The starting design is an antibody Fv set against Caur_2542, a UPF0173 metal-dependent hydrolase from Chloroflexus aurantiacus. All structures and binding outcomes described here are computed, not measured.

Target sequence: MATLGRNVTITLIGHGTFHLTTPEGRNILIDAWVDGNPVCPEPWKARVRENLAAIFVTHGHFDHIADLVDLARETGATVVCQYDMVPYLEGEGIPAAQLVGFNKGGTVTVADVRATMTTAHHSSTIYENGQIINLGTAAGYVLRFSNGFTVYHTGDTCVTMDMQIIGELYRPDLVILPIGDHFTMDPRQAAYALKLIGAKYAIPEHYGTFPILTGTPEALIEHCREFGVTTEVIALKPGESVS

Starting design: VH: EVQLVQSGAEVKKPGESLRISCKGSGYSFTSYYMHWVRQAPGQGLEWMGGINPSGGSTGYNQKFQGRVTISADKSISTAYLQWSSLKASDTAMYYCARLGYDFRGLFYFDYWGQGTLVTVSS VL: AIQLTQSPSSLSASVGDRVTITCSATQSVKWMHWYLQKPGQSPQLLIYLGSNRASGVPDRFSGSGSGTDFTLKISRVEAEDVGVYYCMQALRYPYTFGQGTKVEIK

A model of the two together, with the target as the first chain:
Amino acid sequence: MATLGRNVTITLIGHGTFHLTTPEGRNILIDAWVDGNPVCPEPWKARVRENLAAIFVTHGHFDHIADLVDLARETGATVVCQYDMVPYLEGEGIPAAQLVGFNKGGTVTVADVRATMTTAHHSSTIYENGQIINLGTAAGYVLRFSNGFTVYHTGDTCVTMDMQIIGELYRPDLVILPIGDHFTMDPRQAAYALKLIGAKYAIPEHYGTFPILTGTPEALIEHCREFGVTTEVIALKPGESVS
Amino acid sequence: EVQLVQSGAEVKKPGESLRISCKGSGYSFTSYYMHWVRQAPGQGLEWMGGINPSGGSTGYNQKFQGRVTISADKSISTAYLQWSSLKASDTAMYYCARLGYDFRGLFYFDYWGQGTLVTVSS
Amino acid sequence: AIQLTQSPSSLSASVGDRVTITCSATQSVKWMHWYLQKPGQSPQLLIYLGSNRASGVPDRFSGSGSGTDFTLKISRVEAEDVGVYYCMQALRYPYTFGQGTKVEIK
Repeated sequence: MATLGRNVTITLIGHGTFHLTTPEGRNILIDAWVDGNPVCPEPWKARVRENLAAIFVTHGHFDHIADLVDLARETGATVVCQYDMVPYLEGEGIPAAQLVGFNKGGTVTVADVRATMTTAHHSSTIYENGQIINLGTAAGYVLRFSNGFTVYHTGDTCVTMDMQIIGELYRPDLVILPIGDHFTMDPRQAAYALKLIGAKYAIPEHYGTFPILTGTPEALIEHCREFGVTTEVIALKPGESVS
Repeated sequence: EVQLVQSGAEVKKPGESLRISCKGSGYSFTSYYMHWVRQAPGQGLEWMGGINPSGGSTGYNQKFQGRVTISADKSISTAYLQWSSLKASDTAMYYCARLGYDFRGLFYFDYWGQGTLVTVSS
Repeated sequence: AIQLTQSPSSLSASVGDRVTITCSATQSVKWMHWYLQKPGQSPQLLIYLGSNRASGVPDRFSGSGSGTDFTLKISRVEAEDVGVYYCMQALRYPYTFGQGTKVEIK
């Protein structure tokens, strides 16, 4: 298992949900599918709630927000999301004081993290009471920690040239990106994304949870060789951490 | 058409082992989780657990954890429910059910097997 | 675990009656699913995602509700509607069913 050595702990909770402990010891979550997530280890259901400072939301699909309202209300964590999700989440019972809405290209500071919202090419909707509710456009995040360690979470997306711009402007140390195919990049597209970004490390996500998501870390590694990409792939199992 | 065909009724004594089966056809077996649901005589439905047949990962209702083993053989499109040591209280109808989902990631049981009656008595 | 409580536990209806079955959850769930188990048969899906009828289910069946309170309605009950009706949540493990509502036709 690779060692980051940068006082950041990254844990795959399952599917697309990640828990991070920052260099200053603050806990954050990226997305919120926990209690109903079929691959989430039981101990982590309680642990994600412990001293949770913030939840960063990439988009409104159910496999990313299923537990968001409950977690936010139970923990008091700040919910950071695309601006147009704010009215929906407030209507669902998250106190306005906990909501930080912004948009692509903007930067906010929450806990000890500077978060810049990036593009992602994906839908962002929820199905409720027989209707499809538009929650704005999907997003990724560049998370800059107090010690300079930088994580780029692409969100759910296809590969896009914006990733090259993000790599050049922010020089992320580590990328979290989907490889599952069907709804997101497949492993070959993700390897090309890593070429565009140029990070030292990558953590694949969003694969295997639904059987139709057939991409694998092994295929990602193979295609990284195809493109001459030297990014080190860190394939976490649910509940597994790298630090 | 989707079909889930279960193995036949079983009459067993306490302490015996048993494995019952559920064969799926009419769909890609590895594209859906398979779950097991118990119904004791005259009682309601109770979820036991399920398996992702693609990678073999399982999830159990805590009530049945350690009491049963759920497995699958994807080469013959078959899921299994197994006891190492039956109790009289295991007397029930056992259903397999396919866990349906849509593009929104929502789950529900869309197809059910015909049931396997397991009777455990001395 | 999210407990689901159905009301009533049983009822007797005449053909043509309107039947209403409620399901209350101990925690908010996004979606309620409904199943019918006819005598001697396995359960069958009636309503999924709160209000969608499964394939082949007549339009006299409808589902509604949100949060913790959900309702299944049969607008004009028919003799073939006898059986036990179950609500079910699959939002989080353990998946749970209501205790069932037995519907008899008199």

Residues are numbered sequentially along each chain. The heavy chain's CDR-H3 loop lies across aromatic target residues: its Tyr101 meets Phe210, its Phe103 meets Phe183, its Arg104 meets Tyr127, its Leu106 meets Phe62, and its Phe107 meets Trp33 and Phe210. Heavy Tyr33 rests on target Pro38, light Trp31 on target Tyr127, and light Leu91 on target Phe62. Light Lys30 forms salt bridges with target Glu92 and Glu128, and light Arg92 with target Asp35, Asp67 and Asp70. Each candidate is made from, and compared with, the best design so far, called the parent sequence.

What happens with heavy S57Y/L106P and light L91F?

Result: Predicted binding is about unchanged, and the parent sequence stays. Heavy Tyr57 reaches target Val39, but heavy Pro106 only grazes target Phe62, and light Phe91 leaves that ring for target Ala66. The gains and losses may cancel.

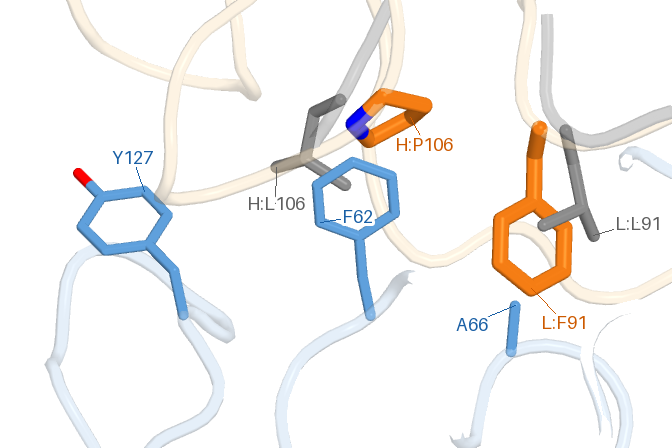
Light L91F and heavy L106P near target Phe62, Ala66 and Tyr127, with old side chains gray, new ones orange and target residues blue. These views use one predicted model apiece and draw its polar contacts as dashes; only those that persist from model to model count as bonds in the text.

What if heavy L106P is paired with light A90F?

Result: This candidate comes out level in the prediction and is set aside. The proline here keeps leucine's contact with target Phe62, while light position 90 finds no lasting partner as either residue. Heavy Tyr33 moves from target Pro38 to Phe210.

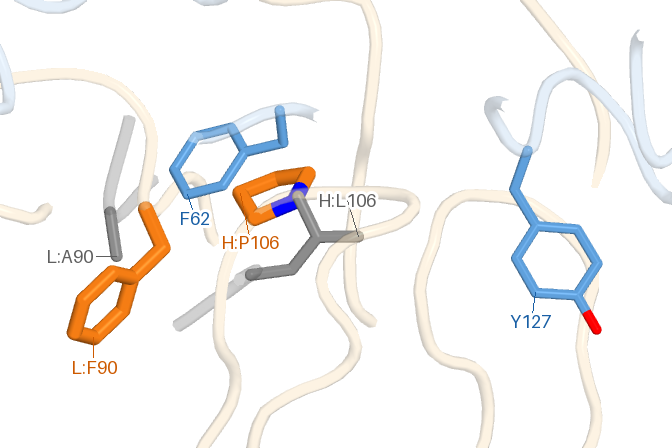
Heavy L106P and light A90F with target Phe62 and Tyr127.

How does the design fare with heavy Y101W/F103I and light L91D/R92P?

Result: It is expected to be a far weaker binder, and the edits are dropped. No reliable pose emerges, so only the old contacts offer clues. Proline cannot make light Arg92's salt bridges, and light Asp91 would bring negative charge toward the same acidic patch. The heavy edits also reshape side chains that lay on target Phe210 and Phe183, so the cause may be shared.

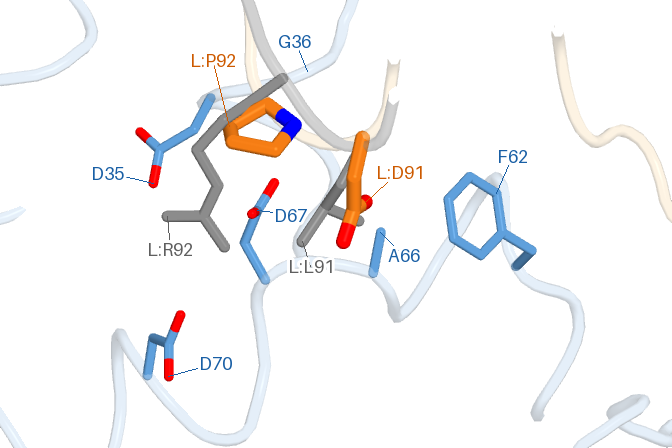
Light L91D/R92P with target Asp35, Gly36, Phe62, Ala66, Asp67 and Asp70.

What comes of two aromatic replacements, heavy L106W and light L91F?

Result: The pair probably comes out behind in the prediction and is not kept. Both leucines lay against target Phe62, whereas heavy Trp106 turns to target Phe210 and light Phe91 to target Ala66. Heavy Tyr101 and Phe103 lose their contacts with target Phe210 and Phe183, suggesting that the bulky tryptophan disturbs its own loop.

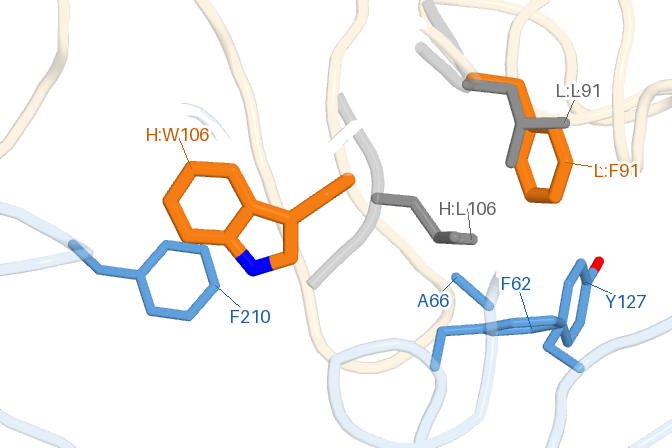
Heavy L106W and light L91F with target Phe62, Ala66, Tyr127 and Phe210.

What do heavy S31D/L106P and light S28K/L91W do together?

Result: They are predicted to improve binding greatly, and this candidate becomes the parent sequence. The pose shifts. Light Trp91 trades leucine's contact with target Phe62 for a broad footing on target Asp35, Gly36, Ala66 and Asp67, a surface that may suit a wide, flat ring. Light Lys28 forms a salt bridge with target Asp70, where serine had no partner.

Heavy Asp31 settles against target Ile212, whereas serine only brushed target Pro211, and heavy Pro106 holds on to target Phe62. Heavy Phe103 moves from target Phe183 to Tyr127, and light Lys30 gives up a hydrogen bond to target Tyr88 while gaining contact with Ala66. No single edit can take the credit, though the proline's earlier appearances suggest it is not enough alone.

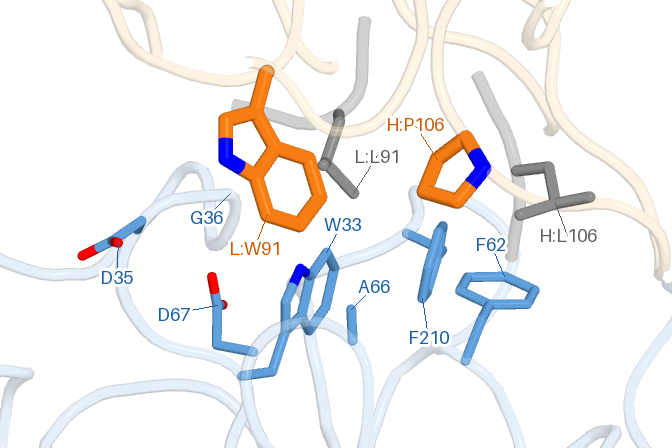
Light L91W and heavy L106P with target Asp35, Gly36, Phe62, Ala66 and Asp67.

Where does heavy S57E/G59K/F107W lead?

Result: The candidate is expected to be a stronger binder, and all three edits carry forward. The contacts do not explain why. Heavy Trp107 lies on target Pro38 and Phe210 just as phenylalanine does in the shifted pose, and neither new charge steadily touches the target.

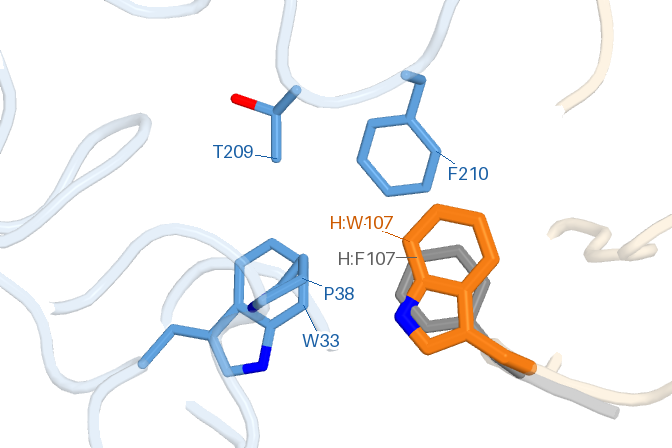
Heavy F107W with target Trp33, Pro38, Thr209 and Phe210.

What is the effect of heavy Y33D/G105Y with light W91S?

Result: The edits are predicted to impair binding severely and are discarded. The Fv can no longer be placed with confidence. Serine is probably too small to cover target Gly36, Ala66 and Asp67 as light Trp91 did. Heavy Y33D removes a ring that lay on target Pro211 and hydrogen-bonded to the backbone of Thr209, while heavy Tyr105 may crowd target Phe62, which glycine only skimmed. Any of these could contribute.

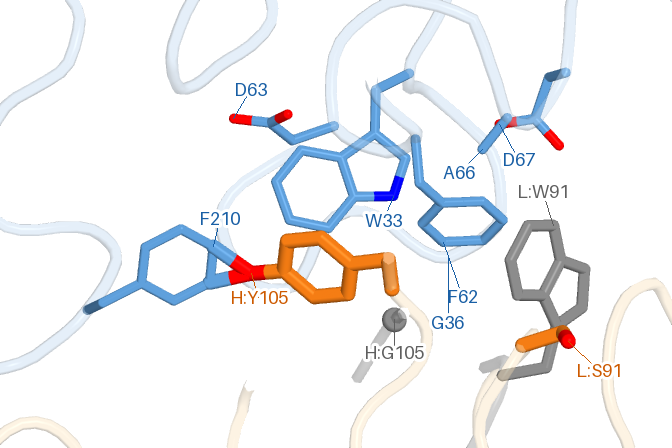
Heavy G105Y and light W91S with target Gly36, Phe62, Asp63, Ala66 and Asp67.

How about heavy Y33I/Y101N/W107S?

Result: The prediction shows little difference, so the parent sequence stands. Heavy Ile33 keeps target Pro211 but loses the hydrogen bond, heavy Asn101 leaves target Phe210 and only grazes Ile212, and heavy Ser107 has no stable contact. In a shifted pose, heavy Asn52 hydrogen-bonds to the backbone of target Gly208, heavy Lys59 reaches target Pro38, and heavy Phe103 regains target Phe183. These may offset the missing rings and a reduced footing for light Trp91.

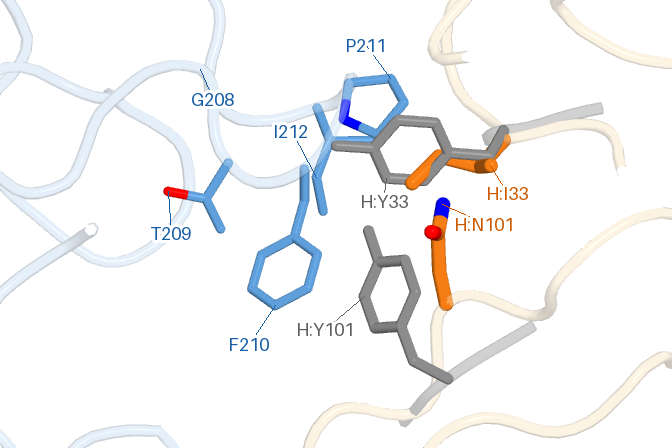
Heavy Y33I/Y101N with the target loop from Gly208 to Ile212.

What follows from heavy L99F/W107F and light S55T?

Result: Binding is expected to stay about the same, and the edits are not retained. Heavy Phe107 covers target Pro38 and Phe210 as tryptophan did, so the smaller ring seems sufficient. The other two positions make no lasting contact.

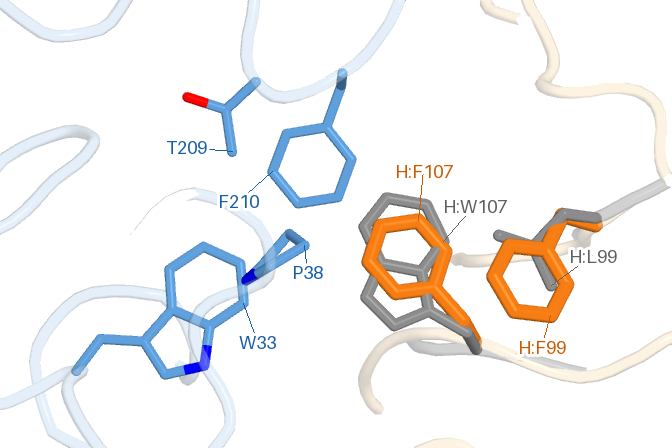
Heavy L99F/W107F with target Trp33, Pro38, Thr209 and Phe210.

And what follows from heavy Q62E/Q65K/W107F and light S55T?

Result: This candidate comes out slightly ahead in the prediction and becomes the parent sequence. Heavy position 107 keeps the same partners, while heavy framework positions 62 and 65 and light Thr55 stay off the target. The small gain has no evident source in the contacts.

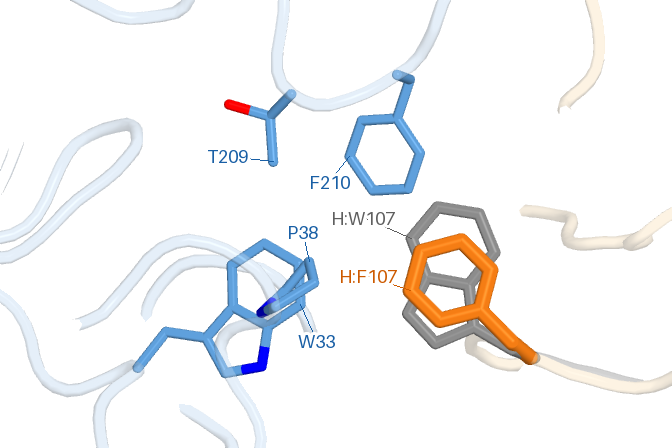
Heavy W107F with target Trp33, Pro38, Thr209 and Phe210.

What does heavy K65Q do alone?

Result: It leaves predicted binding about where it was, and the lysine stays. Neither side chain engages the target, so this charge appears dispensable. Heavy Asn52 gains a hydrogen bond to the backbone of target Gly208, to no clear benefit.

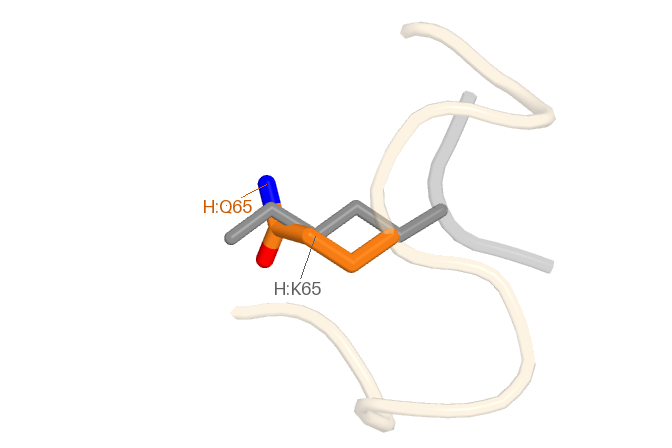
Heavy K65Q, with no target residue near enough to draw.

How does heavy G55S/E57D in CDR-H2 compare?

Result: It ties with the parent sequence in the prediction and is passed over. Neither position holds a target contact before or after, although a backbone hydrogen bond appears between heavy Asp31 and target Ile212.

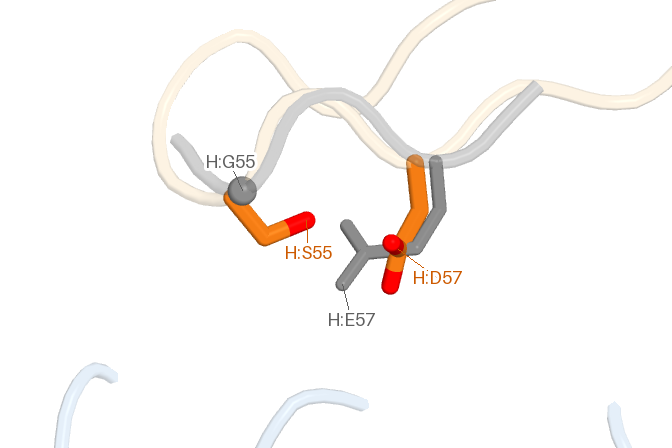
Heavy G55S/E57D, with no target residue close enough to show.

What happens when heavy E62Q/K65Q joins light L49Y?

Result: The candidate falls far behind in the prediction and is rejected. Light Tyr49 presses on target Tyr127, which leucine did not steadily touch. The pose shifts, heavy Phe103 loses that same target tyrosine, heavy Asp31 loses target Ile212, and heavy Lys59 approaches the like charge of target Lys45. Since the framework positions remain off the target, competition for its Tyr127 is a plausible cause, though the light edit is not tested alone.

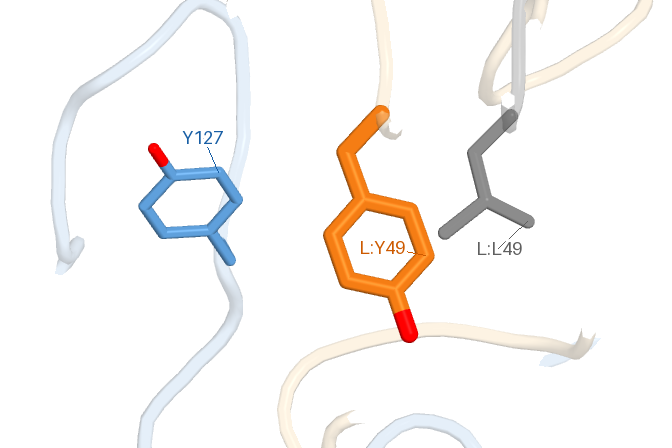
Light L49Y with target Tyr127.

What comes of heavy S28T/S54Y/G55S?

Result: The set is predicted to improve binding and enters the parent sequence. Heavy Ser54 only brushed target Pro211 and Thr214, whereas the longer tyrosine rests against Thr214. Heavy Thr28 and Ser55 have no steady partners, so the ring's added reach is the likeliest explanation, although no candidate isolates it.

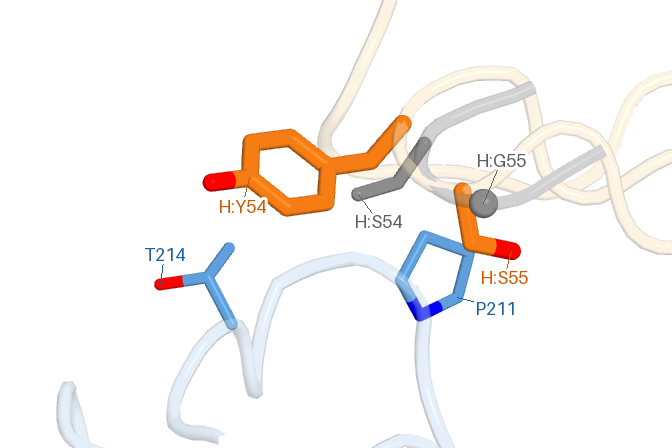
Heavy S54Y/G55S with target Pro211 and Thr214.

What if heavy T28S/E62Q/K65Q restores three starting residues?

Result: The design is expected to bind about as well, and the parent sequence is unchanged. None of these positions engages the target in either form, which suggests they contributed little to the earlier gains.

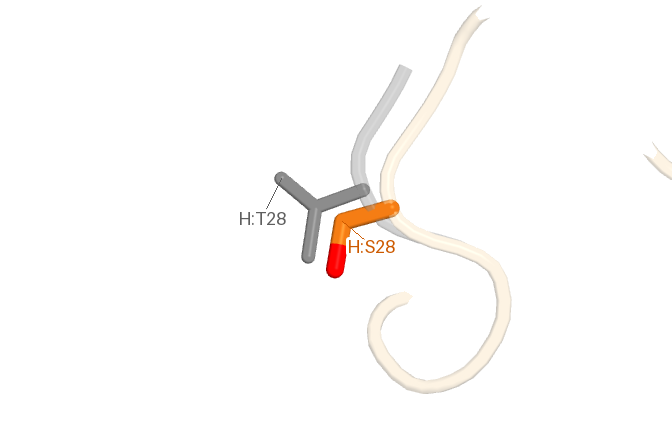
Heavy T28S, with no target residue within drawing range.

How does light Y93I fare?

Result: It comes out even in the prediction, and tyrosine remains. Isoleucine lies on target Pro38 as tyrosine did, so this nonpolar contact does not seem to require an aromatic ring.

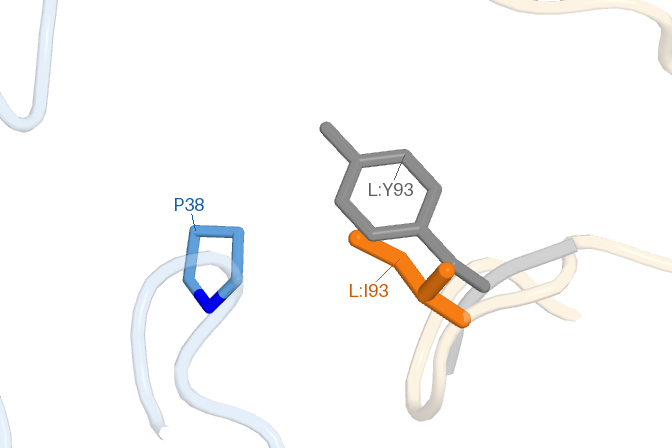
Light Y93I with target Pro38.

What does heavy E57D/E62Q/K65Q bring?

Result: Predicted binding hardly moves, and the edits are left out. Shortening the acid at heavy position 57 and removing the two framework charges alters only side chains without a steady target partner.

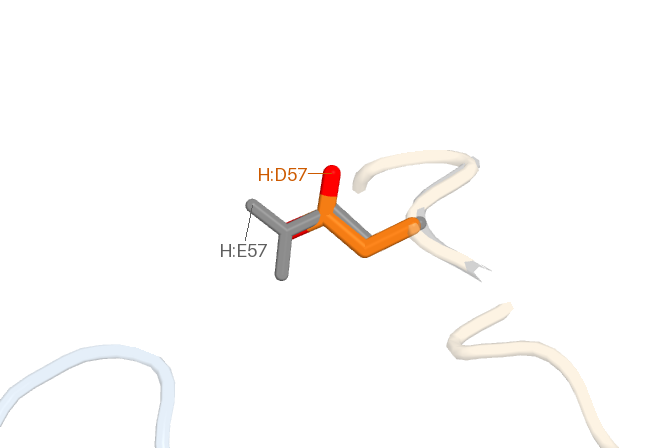
Heavy E57D, with no target residue near enough to appear.

What is the effect of light Y93W?

Result: The candidate is expected to be neither stronger nor weaker as a binder and is not adopted. Tryptophan keeps the contact with target Pro38 and adds a hydrogen bond to its backbone. Such a bond may merely replace one made with water.

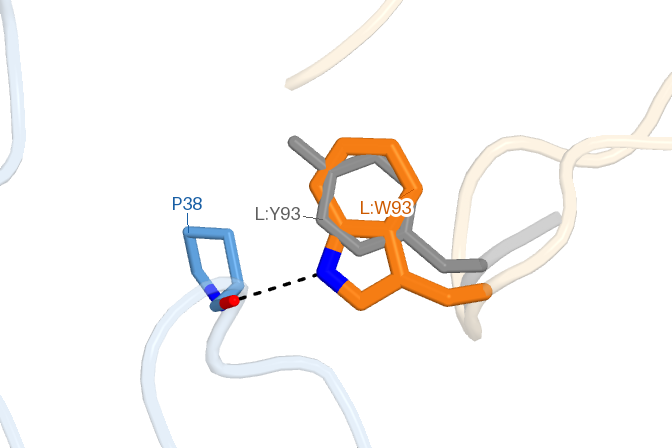
Light Y93W with target Pro38.

The best design overall is the parent sequence established by heavy S28T/S54Y/G55S. Relative to the start, it carries heavy S28T/S31D/S54Y/G55S/S57E/G59K/Q62E/Q65K/L106P and light S28K/S55T/L91W. It is expected to be a far stronger binder, and its interface is modelled with confidence.

Final design: VH: EVQLVQSGAEVKKPGESLRISCKGSGYTFTDYYMHWVRQAPGQGLEWMGGINPYSGETKYNEKFKGRVTISADKSISTAYLQWSSLKASDTAMYYCARLGYDFRGPFYFDYWGQGTLVTVSS VL: AIQLTQSPSSLSASVGDRVTITCSATQKVKWMHWYLQKPGQSPQLLIYLGSNRATGVPDRFSGSGSGTDFTLKISRVEAEDVGVYYCMQAWRYPYTFGQGTKVEIK

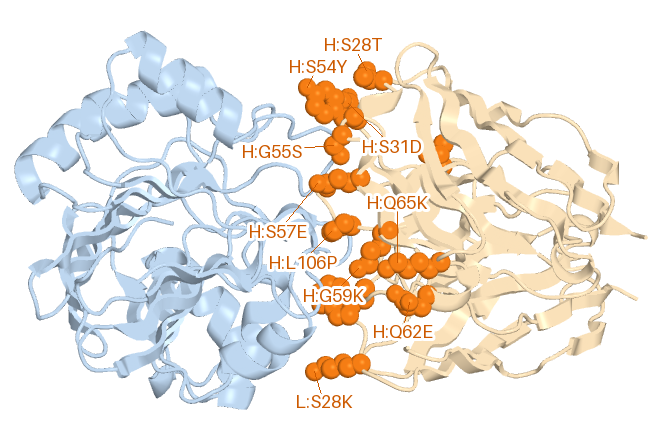
The whole final complex, with the target pale blue, the binder pale orange and side chains that differ from the start as orange spheres.

Against this target, the predictions favor a binder that spans an acidic patch and a largely nonpolar loop. At the patch, they favor a broad tryptophan ring at light position 91, over target Asp35, Gly36 and Asp67, with positive charges nearby: light Lys28 pairs with target Asp70, and light Arg92 now pairs with target Glu42. Along the target loop from Thr209 to Thr214, heavy Asp31, Tyr33, Asn52, Pro53, Tyr54 and Tyr101 supply close packing. Compact heavy Pro106 covers target Phe62, while heavy Phe103 and Arg104 lie on target Tyr127. Most of these preferences are inferred from grouped edits.

There is more freedom around target Pro38, where heavy position 107 accepts phenylalanine or tryptophan and light position 93 accepts tyrosine, isoleucine or tryptophan. The predictions disfavor combinations that put a small or acidic residue at light position 91, proline at light 92, aspartate at heavy 33, or tyrosine at heavy 105 or light 49, and probably tryptophan at heavy 106. A new contact seems most useful when it leaves the established ones in place.